The target is cytoplasmic alpha-amylase from Streptococcus.

Target sequence: MAYGEQNDYFDDANCIGWVRSGAENQSPIAVLISNDQENSKSMFVGQEWANQTFVDLLENHQGQVTIDEEGYGQFPVSAASVSVWAANTI

Starting minibinder: GRLIVIAFEMPLEESNIIVKVFEGLFKRSTVTELENFIIETGYDKDGEVILREIIDKKTGRATIILYFDN

Predicted starting complex, target first:
């Protein structure tokens, strides 16, 4: 995924998301929004992030997301809320 | 550069004011209409997203996501 590239996930009427790729030494940013129920969405952040954990920068969701070996995270969002995920690399 | 992300949720009328404040920074913008959302995306001169406004059609509230590079 090239720097600044954005991949949109608009496949659910009530839960949409996207991933913005990061530059060298920058985390990708994954955003998920629900207008009704809590939900989750598989979104690609890049294989270079495999086995790393992502956290919600807004602290609206307390869990962590571990990126799988294919470069996907299963990102959650609380009901009628937004979550913004970035790598917890420190 | 570190990327900093800020998110605000507000009524649509206030969201439109925030977008107007930042639209002078946009080189290009797009509007995407989905079934239950309207998304306005503002891009800088390098083609990178600097703002996205997400309007929830059911509630009339909006979320603004701002991207700061630094």
């Amino acid at each position: 995924m090239a720097y600044g590239e954005q991949n949109d996930y608009f496949d659910d009427a009530n839960c949409i998301g996207w991933v913005r790729s990061g530059a060298e030494n920058q985390s990708p940013i994954a955003v998920l929004i629900s207008n009704d129920q809590e939900n989750s969405k598989s979104m690609f952040v890049g294989q270079e992030w495999a086995n790393q954990t992502f956290v919600d920068l807004l602290e609206n969701h307390q869990g962590q997301v571990t990126i799988d070996e294919e470069g996907y995270g299963q990102f959650p969002v609380s009901a009628a809320s937004v979550s913004v995920w970035a790598a917890n690399t420190i | 550069g570190r990327l900093i992300v800020i998110a605000f949720e507000m009524p649509l009328e206030e969201s439109n004011i925030i977008v107007k404040v930042f639209e002078g920074l946009f080189k290009r913008s797009t509007v995407t209409e989905l079934e239950n959302f309207i998304i306005e995306t503002g891009y800088d001169k390098d083609g990178e997203v600097i703002l996205r406004e997400i309007i929830d059609k059911k509630t009339g509230r909006a979320t603004i996501i701002l991207y700061f590079d630094n």

Every structure and binding effect described here is a computed prediction, and none has been measured.

Carrying Glu35Lys, Phe37Met and Tyr67Met, the binder is predicted to interact with the target far more weakly than the starting design does. In that design, Glu35 rests on target Ala13, Phe37 covers target Asn14, Ile16 and Asn35, and Tyr67 hydrogen-bonds to target Trp18 while leaning on Arg20. The variant cannot be placed reliably. Losing two aromatic rings is a plausible cause, though the charge reversal may also contribute.

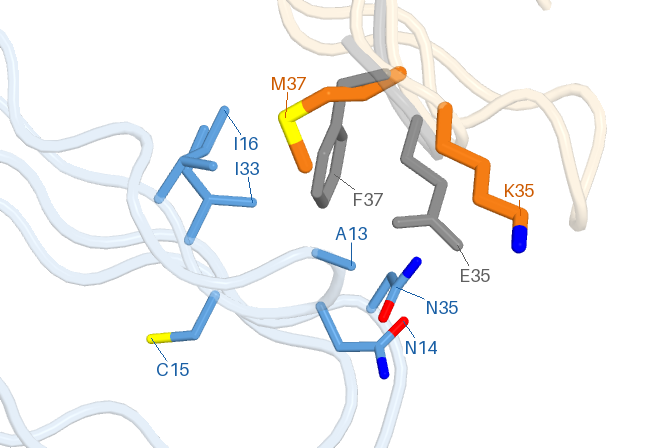
Phe37Met and Glu35Lys overlaid on the earlier pose near target Ala13, Asn14 and Ile16, with old side chains gray, new ones orange and target residues blue. Throughout, dashed lines are the polar contacts of just the one model drawn; some don't hold up in repeat predictions, and the text doesn't count them.

Glu9Thr and Glu48Tyr, placed in the starting design, shift predicted binding favorably. Binder position 9 makes no lasting contact either way. At loop position 48, tyrosine gives up the salt bridge to target Arg20 but lies against Gly4 as well as Tyr3, and the binder's Val49 picks up target Gln6. The added packing may explain the gain, although neither change is tested alone. This variant becomes the current lead.

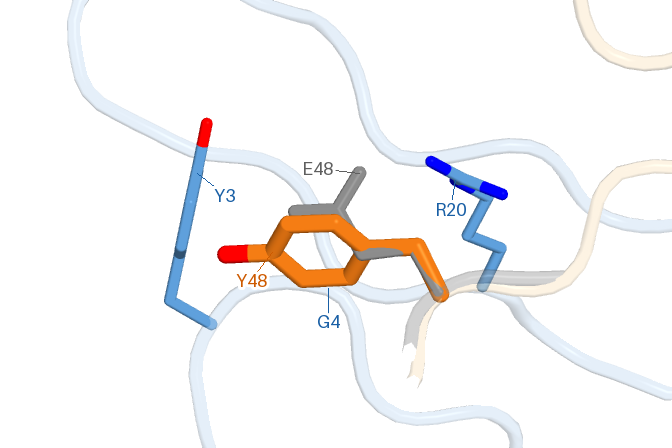
Glu48Tyr beside target Tyr3, Gly4 and Arg20.

Should Leu3Met, Phe37Tyr and Ile54Lys be adopted, the target is expected to be held far more weakly. No dependable pose emerges, and the lead stays. There, Leu3 touches target Arg20, Gln26 and Ile29, Phe37 covers the patch around target Ile16, and Ile54 sits on target Trp18 and Ile33. Burying lysine against that nonpolar pair is probably costly, but the other changes may share the blame.

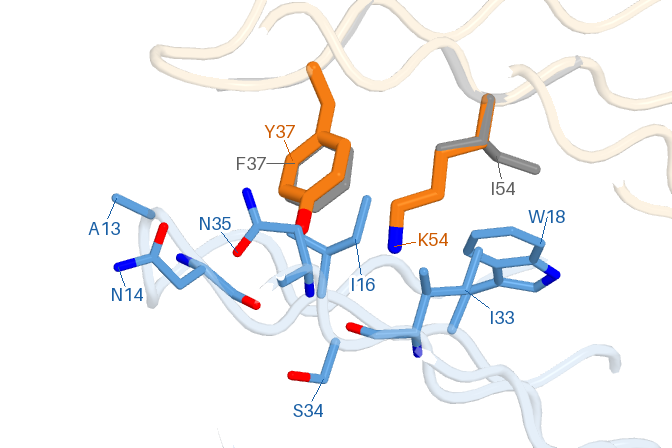
Phe37Tyr and Ile54Lys overlaid on the earlier pose, with target Ile16, Trp18 and Ile33.

The Leu34Tyr, Phe37Tyr and Tyr48Ala variant, built from the current lead, is by far the weaker binder in the prediction. It enlarges two side chains that meet target Ile16 and removes the ring that lay on target Tyr3 and Gly4. Crowding at one site and lost packing at the other would make sense, but the modelled placement is too uncertain to show either.

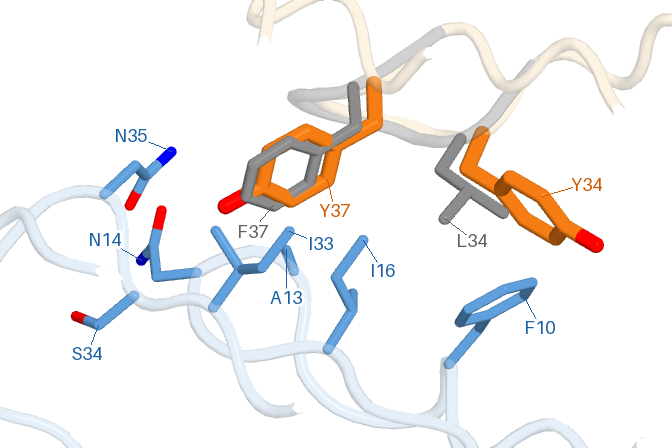
Phe37Tyr and Leu34Tyr near target Phe10, Asn14 and Ile16.

Leu34Ser with Ile54Glu is worth a look, because it severely impairs predicted binding. In the lead, Leu34 covers target Phe10 and Ile16, and Ile54 covers target Trp18 and Ile33. Both patches are hydrophobic, so a small hydroxyl and a carboxylate are presumably poor partners. The variant finds no convincing position on the target and is dropped.

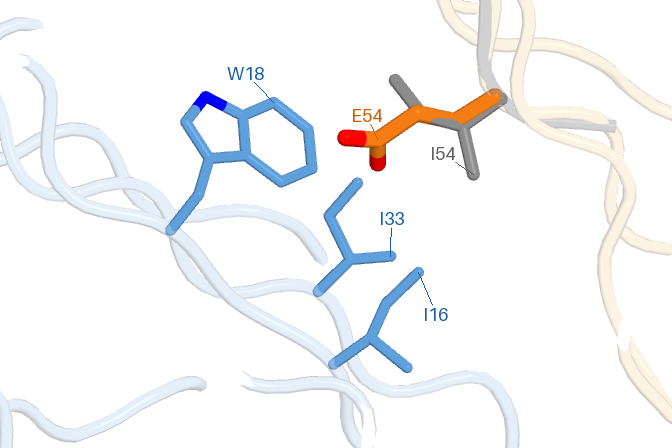
Ile54Glu overlaid on the earlier pose, with target Ile16, Trp18 and Ile33.

With Ile54Val alone, the binder forms a stronger predicted interaction than the current lead. Valine, on the fourth strand, still reaches target Trp18 and Ile33, and binder Thr63 on the next strand now meets Ile33 too. Removing one carbon while keeping a branched, nonpolar side chain may let the sheet settle closer. The change is carried forward.

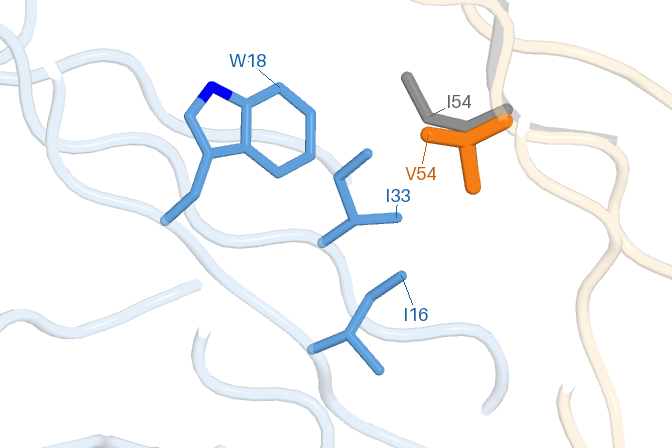
Ile54Val facing target Ile16, Trp18 and Ile33.

Introduced into the current lead, Ala7Phe, Thr63Val and Asp69Asn shift computed binding unfavorably. Phe7 touches target Leu58 as alanine did, and Val63 keeps the contact with target Ile33. Asn69 even adds a hydrogen bond to target Tyr3, and binder Tyr67 gains target Ile29. These contacts do not explain the loss, and none of the changes is kept.

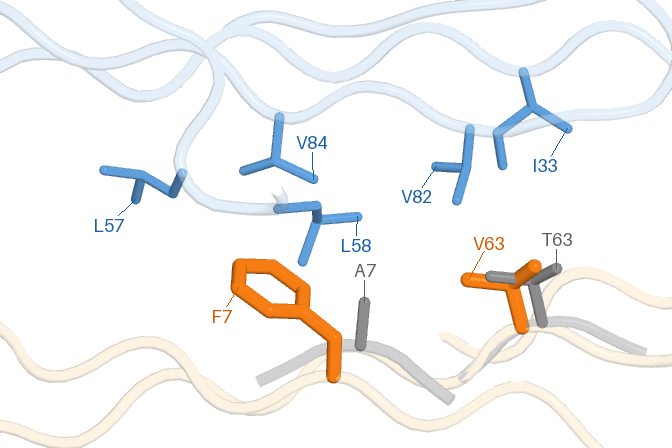
Ala7Phe and Thr63Val near target Ile33, Leu58 and Val82.

If Leu34Ile is adopted, the target is predicted to be held about as tightly as before. Leucine lay firmly on target Phe10 and Ile16, whereas isoleucine only grazes them and Asp12. Meanwhile binder Thr32 gains contact with target Phe10, and binder Asn36 with target Ala13, which may compensate. The lead keeps its leucine.

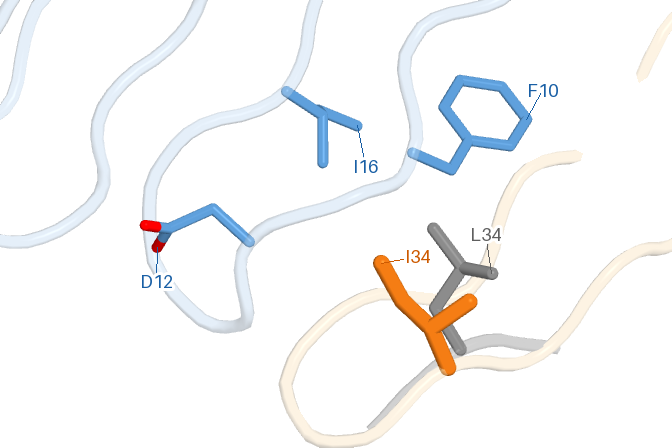
Leu34Ile beside target Phe10, Asp12 and Ile16.

The variant with Glu35Ala and Arg52Asn is modelled as a much weaker binder than the current lead, and has no trustworthy pose. Glu35 simply rested on target Ala13, but Arg52 both formed a salt bridge with target Asp8 and lay against Trp18. Asparagine has neither the charge nor the reach for that double role, making it the likelier culprit, though the pair is not separated.

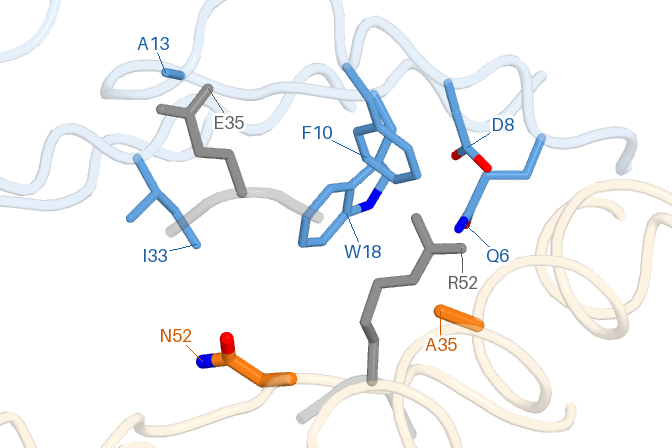
Arg52Asn and Glu35Ala overlaid on the earlier pose, with target Asp8, Ala13 and Trp18.

The combination of Phe22Tyr, Thr32Glu, Ile65Val and Asp69Tyr deserves a look, because it improves predicted binding. Tyr22, in the helix, has no steady partner on the target, and Val65 retains the contact with target Trp18. Where the old side chains only brushed the surface, Glu32 now lies on target Phe10 and Tyr69 both touches and hydrogen-bonds to target Gln26.

Those gains may outweigh the costs: Glu32 comes near the like charge of target Asp8, binder Gly1 loses its backbone hydrogen bond to target Gln26, and binder Leu3 leaves target Arg20. All four changes enter the lead together.

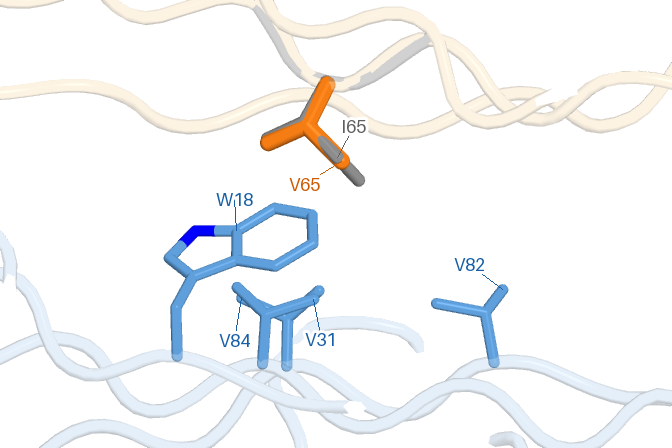
Ile65Val near target Trp18, Val31, Val82 and Val84.

Carrying Ile4Thr, Glu32Thr, Phe37Tyr and Ala62Val, the binder has a far weaker computed interaction than the current lead. Positions 4 and 62 make no stable target contact before or after, and Thr32 largely lets go of target Phe10. Tyr37 keeps the ring's packing and adds hydrogen bonds to target Asn35 and the backbone of Asn14, so the contacts hardly account for so large a drop. Desolvating the hydroxyl, or disturbing the binder's own fold, could be responsible.

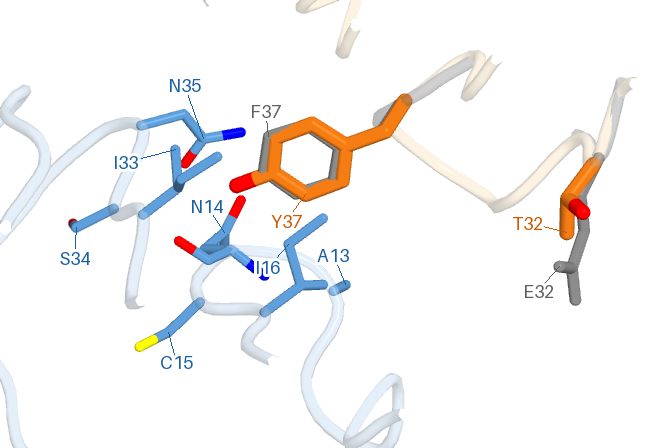
Phe37Tyr and Glu32Thr, with target Asn14, Ile16 and Asn35.

Val5Ile, Tyr48Glu and Asp56Asn, when placed in the current lead, move predicted binding in a favorable direction. Ile5 extends from target Ile29 to Val84, and Glu48 restores the salt bridge to target Arg20 while still touching Gly4. Asn56 settles against target Asn35 and hydrogen-bonds to its backbone, where aspartate scarcely made contact.

Elsewhere, binder Arg2 meets target Gln26, and binder Leu3 regains target Arg20 and makes a backbone hydrogen bond to Gln26. In exchange, Leu34 loses target Ile16 and Tyr69 its hydrogen bond to target Gln26. This becomes the lead. Since both directions of the swap at position 48 have accompanied a gain, neither residue can be called superior there.

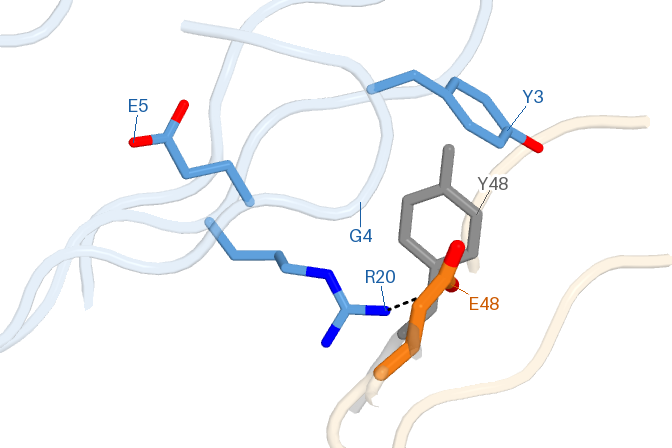
Tyr48Glu beside target Tyr3, Gly4 and Arg20.

Should Ile5His, Val65Ile and Tyr67Lys be taken up, the predicted hold on the target will be far weaker, with no well-defined pose. Isoleucine at 65 sat on target Trp18 in earlier leads, so suspicion falls on the other two. Histidine brings a polar ring to the spot facing target Ile29 and Val84, and lysine replaces the ring that hydrogen-bonded to target Trp18 with a positive charge near Arg20.

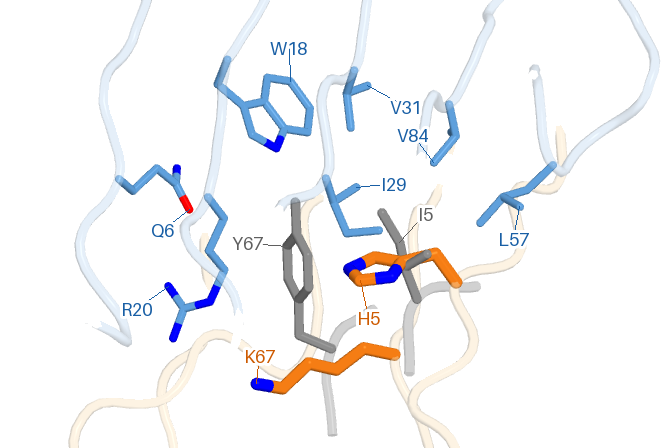
Ile5His and Tyr67Lys near target Trp18, Arg20, Ile29 and Val84.

The Leu3Val variant is built from the current lead, and is predicted to be much the weaker binder. The backbone hydrogen bond to target Gln26 survives, but the side-chain contacts with target Arg20 and Ile29 disappear, and binder Asn36 slips off target Asn35. A new hydrogen bond from binder Tyr69 to target Arg20 does not make up for this. Valine appears too short for this first-strand position.

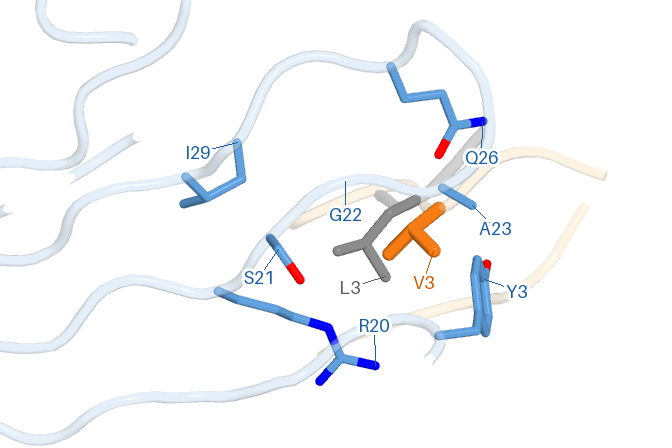
Leu3Val beside target Arg20, Gln26 and Ile29.

Leu3Gln with Tyr69Arg merits attention, because it greatly impairs modelled binding. Glutamine reaches target Arg20, hydrogen-bonds to it and keeps the backbone bond to Gln26, but like valine it misses Ile29. Arg69 finds no steady partner, whereas tyrosine lay on target Tyr3. The result fits a need for nonpolar contact with target Ile29, although the lost ring could matter as much.

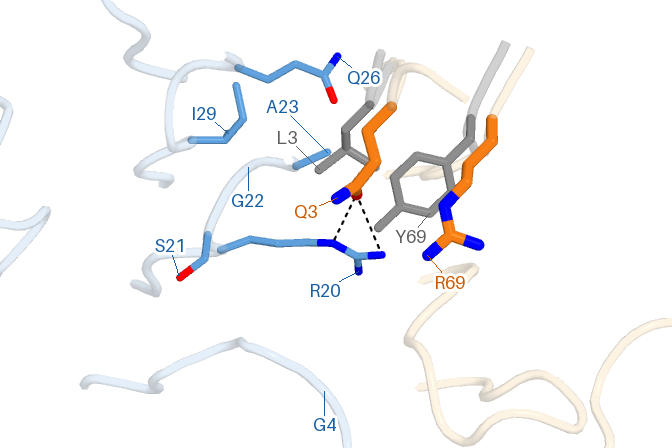
Leu3Gln and Tyr69Arg near target Arg20, Gln26 and Ile29.

Bearing only Phe37Met, the binder is predicted to interact far more weakly than the current lead. Methionine still touches target Asn14, Ile16 and Asn35, but not Ser34. Binder Asn36 and Asn56 gain hydrogen bonds to target Asn35, while Asn36 loses its bond to target Ala13, Leu3 its bond to target Gln26, and Ala7 its contact with target Leu58. Such scattered effects suggest that the rigid ring helps seat the whole sheet.

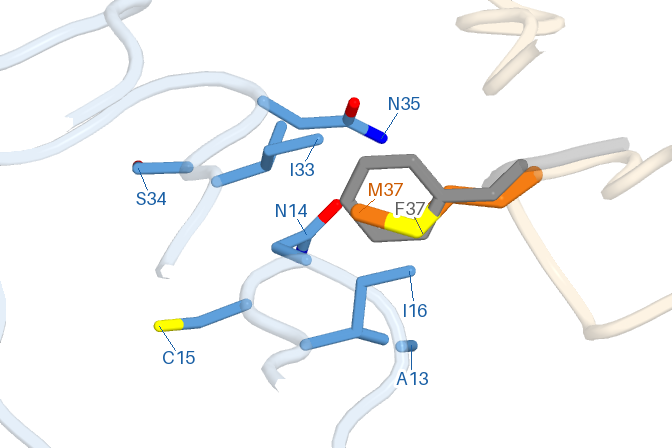
Phe37Met among target Asn14, Ile16, Ser34 and Asn35.

Asn56Asp and Tyr69Asp, put into the current lead, shift expected binding sharply for the worse. Asp56 loses the hydrogen bond to the backbone of target Asn35, perhaps because it lacks the amide donor, and Asp69 abandons target Tyr3. Binder Arg2 and Leu3 also release target Gln26. New contacts from Leu34 to target Ile16 and from Lys58 to target Asn14 do not rescue the variant.

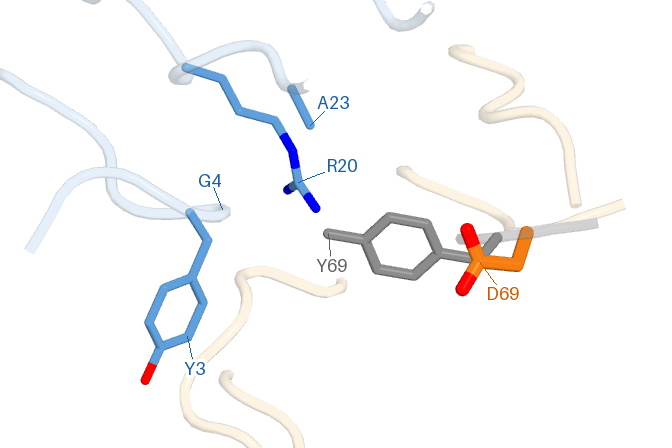
Tyr69Asp near target Tyr3, Gly4 and Arg20.

If Glu48Asp and Asn56Asp are adopted, the target is predicted to be held much more loosely. Asp48 keeps the charge but seems too short for the salt bridge, only skimming target Arg20, Tyr3 and Gly4. Asp56 again loses its grip on target Asn35, the contacts of Arg2 and Leu3 with target Gln26 go, and Ile5 leaves target Val84. The two changes cannot be weighed separately, and the lead stands.

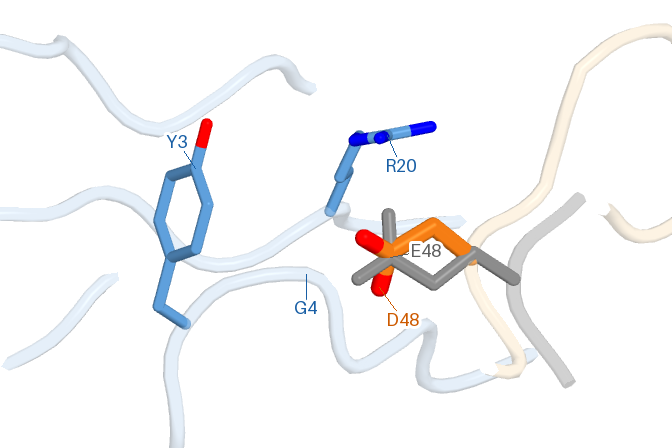
Glu48Asp beside target Tyr3, Gly4 and Arg20.

The best design overall carries Val5Ile, Glu9Thr, Phe22Tyr, Thr32Glu, Ile54Val, Asp56Asn, Ile65Val and Asp69Tyr, with position 48 back at glutamate. It is predicted to bind far better than the starting design, through a confidently modelled interface.

Final sequence: GRLIIIAFTMPLEESNIIVKVYEGLFKRSTVEELENFIIETGYDKDGEVILREVINKKTGRATIVLYFYN

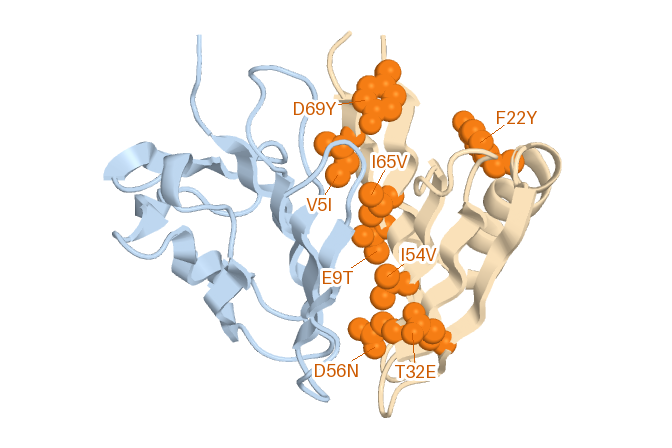
The whole final complex, with the target pale blue, the binder pale orange and side chains that differ from the start as orange spheres.

Against this target, the predictions favor a binder sheet with closely fitted nonpolar side chains. The firmest evidence comes from single changes: phenylalanine at 37 over target Asn14, Ile16, Ser34 and Asn35, leucine at 3 reaching target Arg20 and Ile29, and a compact valine at 54 on target Trp18 and Ile33. Position 34, by target Phe10, accepts leucine or isoleucine. Grouped changes support, less directly, isoleucine at 5 on target Ile29 and Val84, valine at 65 and tyrosine at 67 around target Trp18, and tyrosine at 69 by target Tyr3.

Around that core, the favored design has polar side chains with the reach and chemistry to pair up: Arg52 with target Asp8, Glu48 with target Arg20 (though tyrosine also serves at 48), Lys58 with target Asp36, and Asn36 and Asn56 with the target backbone. The predictions argue against shortening Leu3 or replacing Phe37, even with tyrosine, which appears only in much poorer combinations. They also disfavor variants with polar or charged residues at 5 and 54, or with aspartate replacing Glu48 and Asn56. Extra hydrogen bonds alone are a poor guide, since several variants gain them and still lose predicted affinity.